Substitutions in a minibinder against a DUF6878 domain-containing protein

The target is a DUF6878 domain-containing protein from Alphaproteobacteria.

Target sequence: MTQATDFYAQMLESQRPAAEQRVETRAALLSELRTLGATSIEVQYEGYGDSGNVEDVVVTPDAITLTEELRRRVEDFGWDFAYALSPGFENNEGGYGELTWSLEADKIDVSHSNRYIASATTEHEGL

Starting binder sequence: SRKRWIVPPAGNKYVLTLEDGELTVEVNGEPVIEIELEDGEIDLDEVRELLEEEVEGIEEFVIDRVLKAARRLN

Computed backbone of the complex, before any changes:
């Protein structure tokens, strides 16, 4: 059955090494986004307490609207790309960052910040 | 829609999506759980039961993280 064959192919794709899948996803997204006339994508992400989120996807020029399906694929790609650079960043105090994808140059820049706790001591004596 | 993303040490990616009164849990892009909310609340017991049924070999600490993320969506 066509439906069963589609599920089998989908299962095999999900078992491939993530890095290989990202290369193919990147190429597909690039082609689709360029066809829409997009020149840049910005993906803003965060995480703490053992989970994270993609907070925003900004498309340039801003007149372009992504379908929900395409937006989800961009979010998934942006998260996966950034996570591979800083695995585990969502644990404890977490972190956040911004992935900027120049679609004309096909160049990705990631700016990532990890959070940590620090203490500053003040003493009051002889009160 | 509201989402939480979890990547346990084993490398599987869990994505929880709350949209239109429905919670969806995907594992590596594959939907494994779809639950309709009751009175705007996620039934955490149901989530646990379905995770144990649908995700072969899921470890308790992963279940705990998924439930923690689900609570943050409530």
């Amino acid at each position: 059955m066509t439906q069963a064959t589609d599920f089998y192919a989908q299962m095999l794709e999900s078992q491939r090494p993530a890095a290989e899948q990202r290369v193919e996803t990147r190429a597909a997204l690039l082609s689709e986004l360029r066809t829409l006339g997009a020149t840049s994508i910005e993906v803003q992400y965060e995480g703490y307490g053992d989970s994270g989120n993609v907070e925003d996807v900004v498309v340039t020029p801003d007149a372009i609207t992504l379908t929900e399906e395409l937006r989800r694929r961009v979010e998934d790609f942006g998260w996966d790309f950034a996570y591979a650079l800083s695995p585990g960043f969502e644990n404890n105090e977490g972190g956040y960052g911004e992935l900027t994808w120049s679609l004309e140059a096909d160049k990705i820049d990631v700016s990532h910040s990890n959070r940590y706790i620090a203490s500053a001591t003040t003493e009051h004596e002889g009160l | 829609s509201r989402k939480r993303w979890i990547v346990p040490p084993a490398g599987n990616k869990y994505v929880l999506t709350l949209e239109d009164g429905e919670l969806t849990v995907e594992v590596n892009g594959e939907p494994v759980i779809e639950i309709e909310l009751e009175d705007g609340e996620i039934d955490l017991d149901e989530v646990r039961e379905l995770l144990e049924e649908e995700v072969e070999g899921i470890e308790e600490f992963v279940i705990d993280r998924v439930l923690k993320a689900a609570r943050r969506l409530n």

Every structure and binding outcome described here is a computed prediction, not a measurement.

1. R65P replaces an arginine in the binder's second helix that rests against target Asp50. Predicted affinity falls. Proline only grazes Asp50, and the loss probably reflects removing a long, positive side chain from beside an acid, perhaps with some strain on the helix.

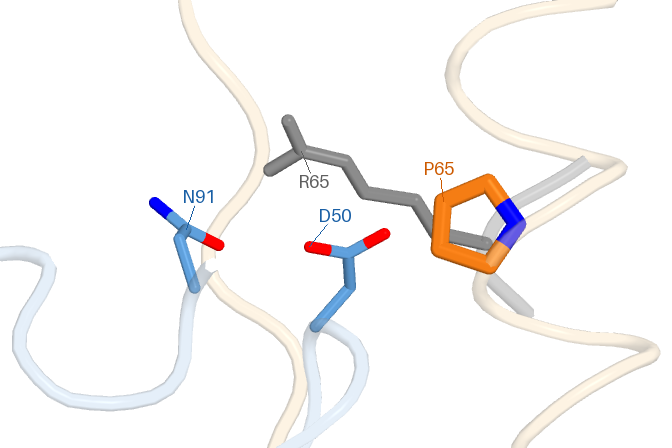
R65P beside target Asp50 and Asn91, with the old side chain gray, the new one orange and target residues blue. Throughout, dashed lines are the polar contacts of just the one model drawn; the text follows the consensus of the predictions, so the two can differ.

2. R4E reverses a charge in the binder's first strand, where Arg4 forms a salt bridge with target Glu46, hydrogen-bonds to Ser51 and lies against Ser51 and Gly52. The calculation strongly disfavors it. No reliable pose emerges, plausibly because an attraction to Glu46 has become a repulsion.

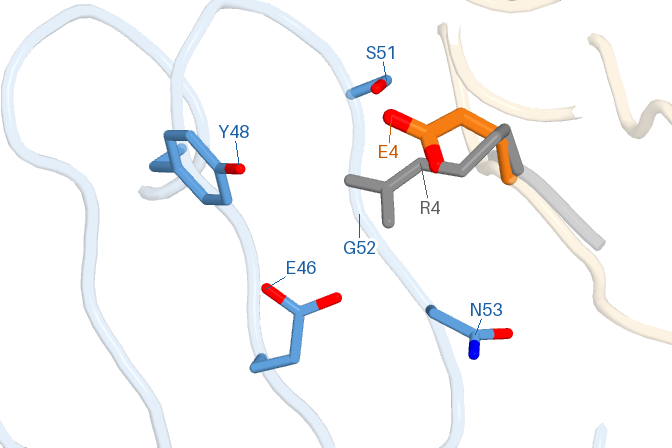
R4E laid onto the baseline pose, near target Glu46, Ser51 and Gly52.

3. W5Q removes a tryptophan that pairs its backbone with target Gly52 and also contacts Asn53, Val54, Glu75 and Trp79. Computed binding goes down, and the binder's placement becomes uncertain. Glutamine could make the same backbone bond, so the missing ingredient is likely the broad, largely nonpolar ring.

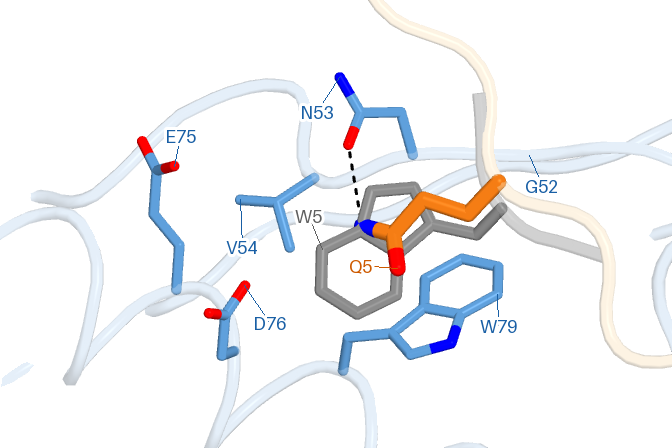
W5Q with target Gly52, Val54, Glu75 and Trp79.

4. R72M alters the binder's Arg72, a second-helix residue that leans on target Tyr48 and hydrogen-bonds to both Tyr48 and Ser51. Predicted affinity is essentially unchanged, and the starting design remains the baseline. Methionine gives up the hydrogen bonds but still covers Tyr48, while binder Arg4 picks up a bond to that tyrosine's backbone. Packing may be what matters most here.

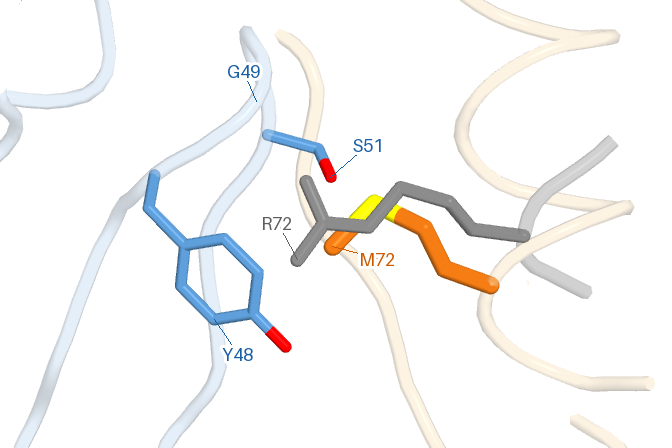
R72M beside target Tyr48, Gly49 and Ser51.

5. E36P puts proline in the binder's fourth strand, replacing a glutamate with no persistent target contact. Predicted affinity rises sharply, and this becomes the baseline. Pro36 makes no steady contact either, but the pose shifts. Binder Arg4 leaves target Glu46 for Glu75, near the target's own Arg72, and binder Arg2 replaces Lys3 as a partner of Glu75. The benefit is presumably indirect, through how the first strand sits on the target.

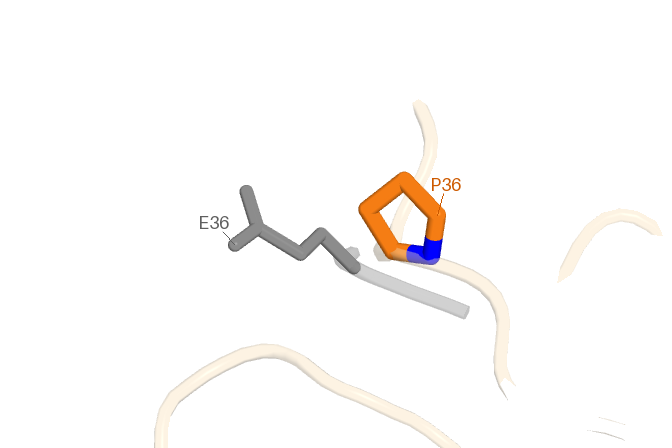
E36P, with no target residue close enough to draw.

6. R4H+I6T+A69S spans the first strand and second helix. In the new baseline, binder Arg4 pairs with target Glu75 and Asp76, Ile6 holds the backbone bond to target Gly52 and meets Trp79, and Ala69 brushes target Ser51. Computed binding drops steeply. The pose moves again, with His4 and Ser69 bonding to target Ser51, and Thr6 to the backbone of target Asp50. These polar contacts seem a poor trade for the strand pairing and salt bridges, though no single substitution can be blamed.

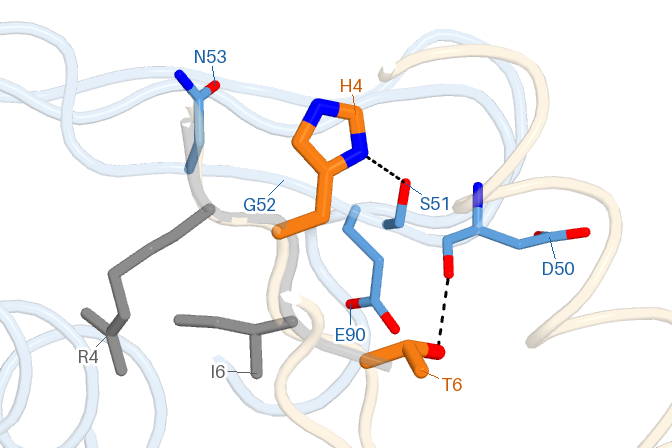
R4H and I6T near target Asp50, Ser51 and Asn53, with the old binder laid onto the new pose.

7. P9V exchanges a first-strand proline that has no regular contact with the target. The variant is predicted to bind more tightly and is carried forward. Val9 also stays off the interface, but binder Arg4 gains a backbone hydrogen bond to target Asn53 and Ile6 settles against target Gly52, while the salt bridges to target Glu75 go. Valine suits a β-strand better than proline, which may help the strand lie along the target.

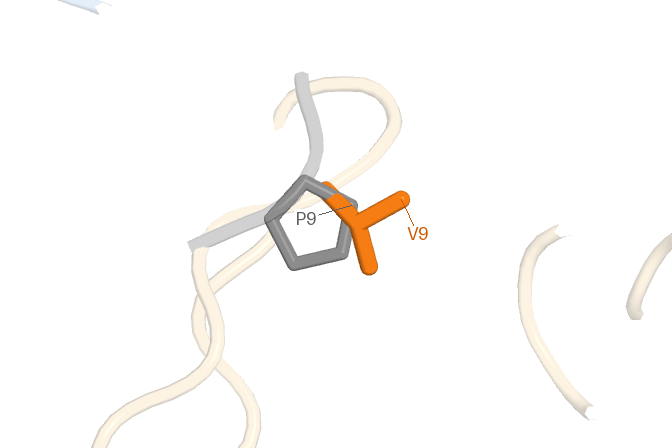
P9V, with no target residue within drawing range.

8. W5N+P8S+E26I changes binder Trp5, now lying over target Tyr48, Ser51 and Gly52; Pro8, which sits against target Tyr83 and Glu90; and Glu26, which lacks a steady partner. Predicted affinity decreases greatly. Asn5 hydrogen-bonds to Ser51 and the Gly52 backbone, Ser8 retains only Tyr83, and Ile26 remains uninvolved. Lost packing is a reasonable explanation, but the individual effects cannot be separated.

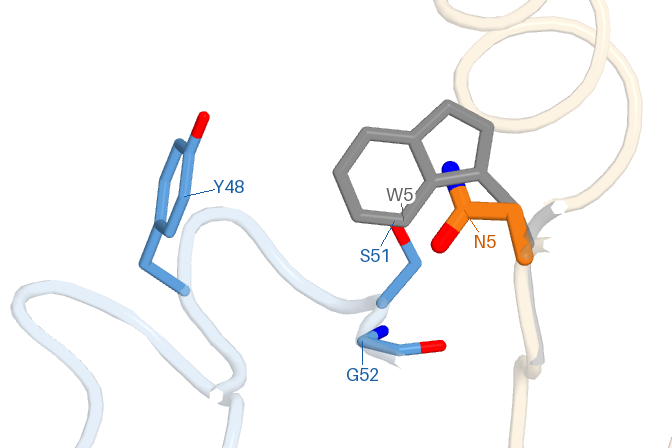
W5N with target Tyr48, Ser51 and Gly52.

9. I6T+V7Y+E26W alters binder Ile6, which engages target Gly52 and Trp79; Val7, which skims target Asp50 and Ser51; and the noncontacting Glu26. The combination is heavily disfavored by the calculation. Without a dependable pose the cause is conjecture: threonine may be too polar for Trp79, or tyrosine too large for position 7.

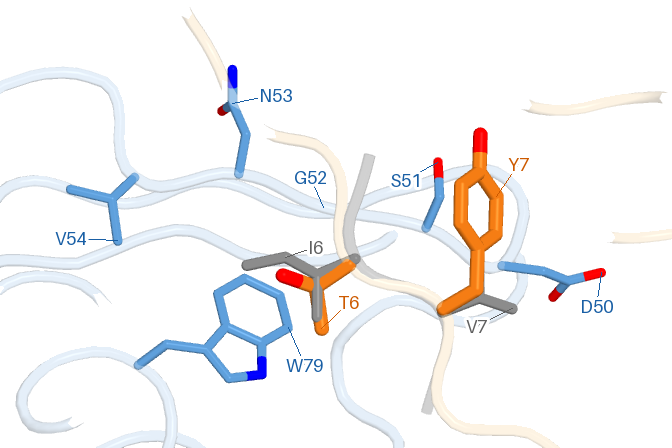
I6T and V7Y with target Asp50, Ser51, Gly52 and Trp79.

10. K68E swaps out a second-helix lysine that forms a salt bridge with target Asp50 and hydrogen-bonds to the Gly49 backbone. This design is predicted to bind much more weakly. Glu68 makes no lasting contact, as one would expect of a side chain that repels Asp50 and cannot donate a hydrogen bond to a backbone carbonyl.

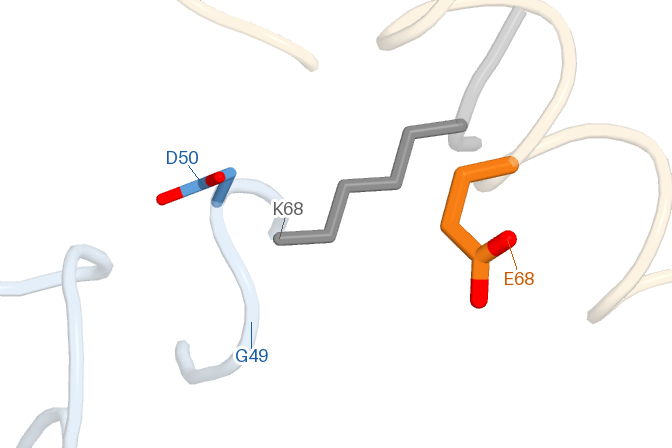
K68E beside target Gly49 and Asp50.

11. K13R keeps the charge of a second-strand lysine paired with target Asp80. Predicted affinity decreases. Arginine preserves the salt bridge, and binder Pro8 even gains contact with target Trp79, so the contacts do not explain the result.

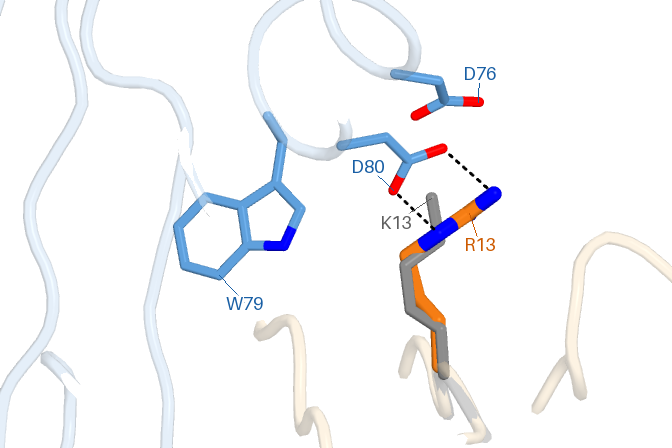
K13R with target Asp76, Trp79 and Asp80.

12. P8D places an acid where the binder's proline nestles against target Tyr83 and Glu90. Computed binding goes far down, and the complex has no well-defined arrangement. A carboxylate is probably a poor replacement for a nonpolar ring next to an aromatic residue and another acid.

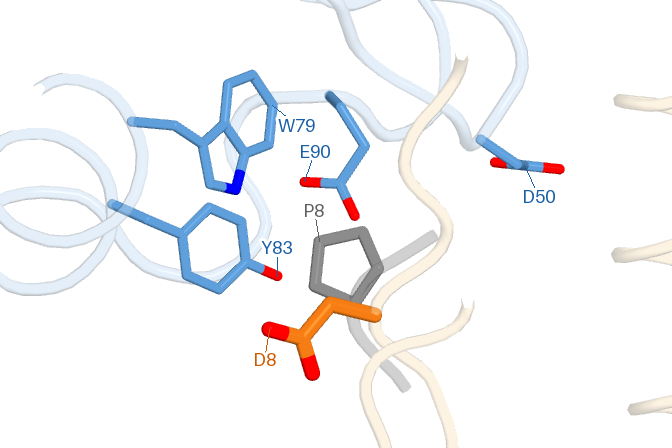
P8D with target Trp79, Tyr83 and Glu90.

13. V7K introduces a positive charge at a valine in light contact with target Asp50 and Ser51. Predicted affinity falls sharply. There is no trustworthy pose to interpret, but a nearby acid is evidently not enough to make lysine useful. The position may need a compact, strand-forming side chain.

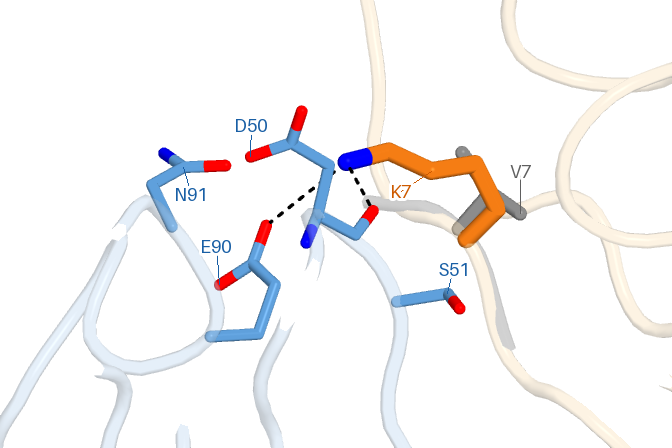
V7K with target Asp50, Ser51, Glu90 and Asn91.

14. K68D substitutes the binder lysine that holds target Gly49 and Asp50. The calculation disfavors it by a wide margin. Asp68 loses steady contact with the target, and binder Arg4 and Ile6 give up the contacts gained with P9V. Both acids fare alike at position 68, which points to charge more than length.

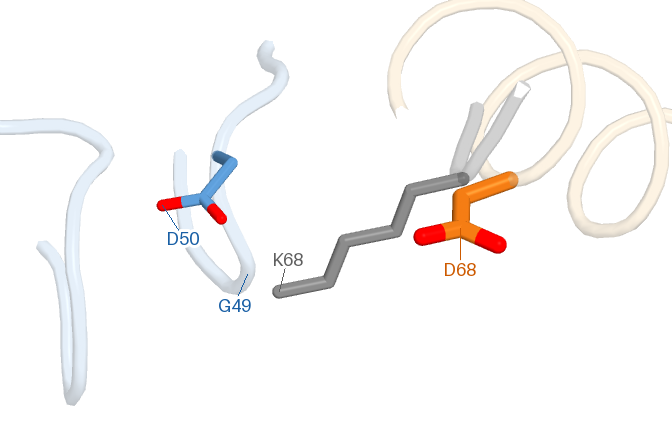
K68D beside target Gly49 and Asp50.

15. R65H changes binder Arg65, which in this baseline both lies against target Asp50 and forms a salt bridge with it. The variant is predicted to bind more weakly. Histidine keeps the contact but not the salt bridge. It is mostly neutral, so this result and R65P together suggest a preference for positive charge here.

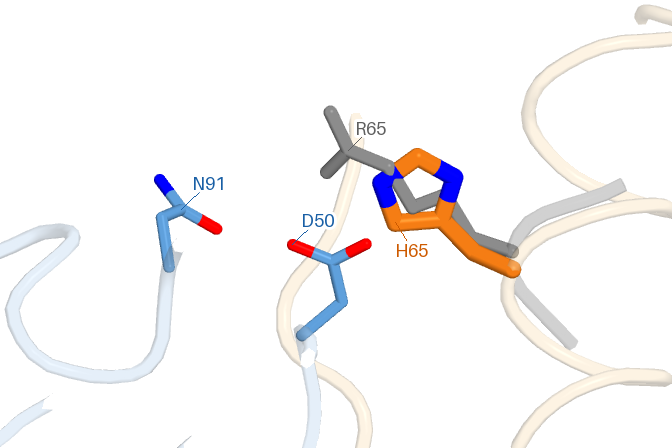
R65H beside target Asp50 and Asn91.

16. A69D adds an acid at a second-helix alanine that only just reaches target Ser51. Predicted affinity shows a large decrease. Asp69 hydrogen-bonds to Ser51, but binder Trp5 and Arg72 both stop packing against target Tyr48. The new bond seems to cost more than it returns, and negative charge near target Asp50 may add to the penalty.

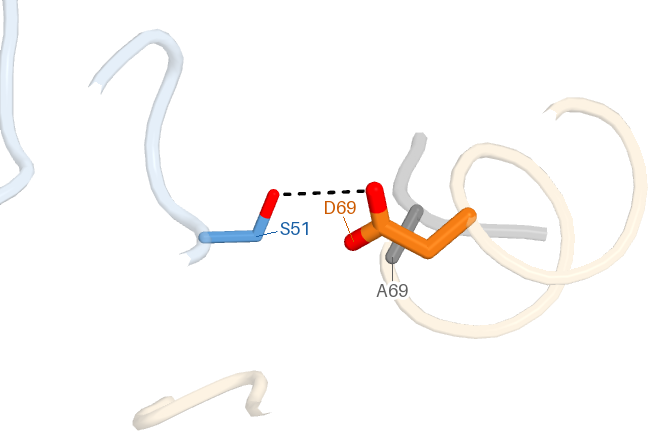
A69D beside target Ser51.

17. V7A+K68R+A69R changes three binder residues around target Gly49, Asp50 and Ser51: Val7 and Ala69 make glancing contacts, and Lys68 supplies a salt bridge and a hydrogen bond. Computed binding goes down markedly, with no convincing pose. Crowding by Arg69 is one possibility, though either of the other substitutions could contribute.

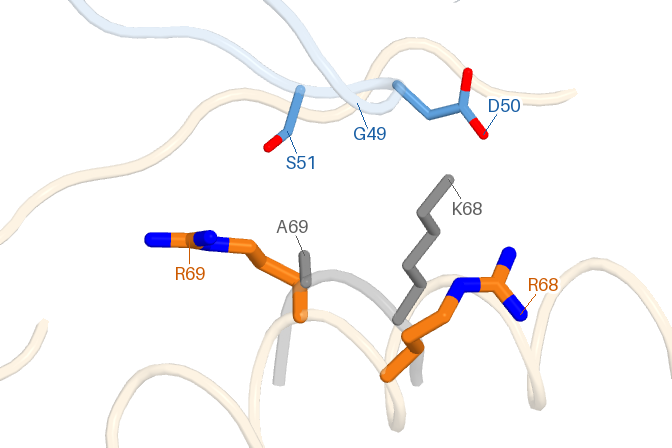
K68R and A69R with target Gly49, Asp50 and Ser51.

18. R4Q+W5R+E56P replaces binder Arg4, which bonds to target Asn53 and Asp76 but presses against the like-charged target Arg72; Trp5, which covers target Tyr48, Ser51 and Gly52; and Glu56, a loop residue without steady contact. Predicted affinity increases, and all three substitutions enter the baseline. Gln4 merely grazes the target, and Pro56 stays clear. Arg5 forms a salt bridge with target Glu46, hydrogen-bonds to Ser51 and packs against Ser51 and Gly52, just as Arg4 does in the starting design. Binder Arg65 moves its salt bridge from target Asp50 to Glu90. Recovering Glu46 while relieving a repulsion could explain the gain, but none of the substitutions is tested alone.

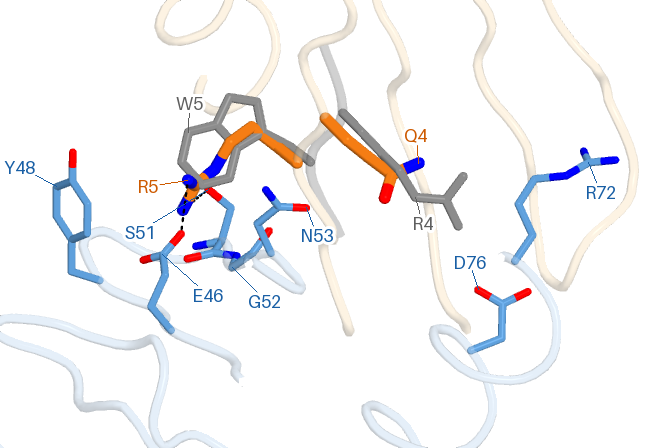
W5R and R4Q with target Glu46, Ser51, Arg72 and Asp76.

19. R72L replaces the binder arginine that still lies on target Tyr48 and hydrogen-bonds to Tyr48 and Ser51. Computed binding holds about level, and the baseline is kept. Leucine maintains the packing, while binder Arg5 gains contact with Tyr48 and a bond to its backbone. As with methionine, the lost hydrogen bonds appear dispensable, perhaps because a first-strand arginine compensates.

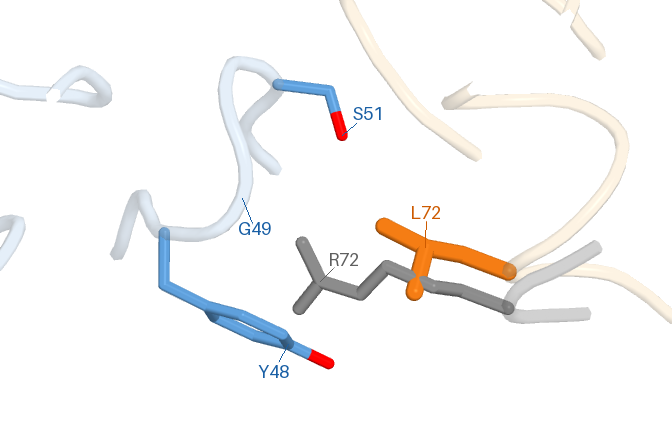
R72L beside target Tyr48, Gly49 and Ser51.

The best design overall comes from trial 18 and carries R4Q+W5R+P9V+E36P+E56P. It is predicted to bind far more tightly than the starting design, with a confidently modelled interface.

Final binder sequence: SRKQRIVPVAGNKYVLTLEDGELTVEVNGEPVIEIPLEDGEIDLDEVRELLEEEVPGIEEFVIDRVLKAARRLN

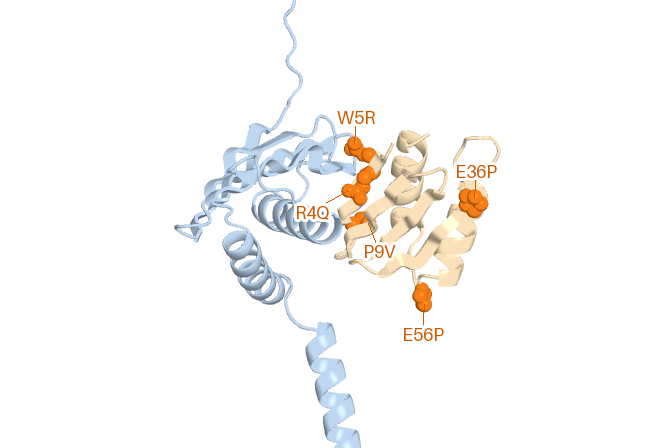
The final complex, with the target pale blue, the binder pale orange and side chains that differ from the start as orange spheres.

Against this target, the predictions favor a binder strand that pairs with the backbone of target Gly52. Along it, they favor arginine at position 5 for target Glu46 and Ser51, a hydrophobic Ile6 against target Trp79, a compact Val7, and Pro8 against target Tyr83 and Glu90. Binder Val9 and Pro36 appear to help indirectly, so residues outside the interface deserve attention too.

Around that strand, the preferred design matches positive side chains to target acids: binder Lys13 to Asp80, where lysine outperforms arginine; binder Arg65 to Glu90 and Asp50; and binder Lys68 to Asp50. Binder position 72 covers target Tyr48, and methionine or leucine serves about as well as arginine. Position 69 does best as alanine among the residues tried.

The calculations disfavor acids facing the target's acidic patches, loss of charge at binder position 65, and lysine at position 7. They also disfavor variants that trade the first strand's packing for smaller polar side chains, even when new hydrogen bonds form.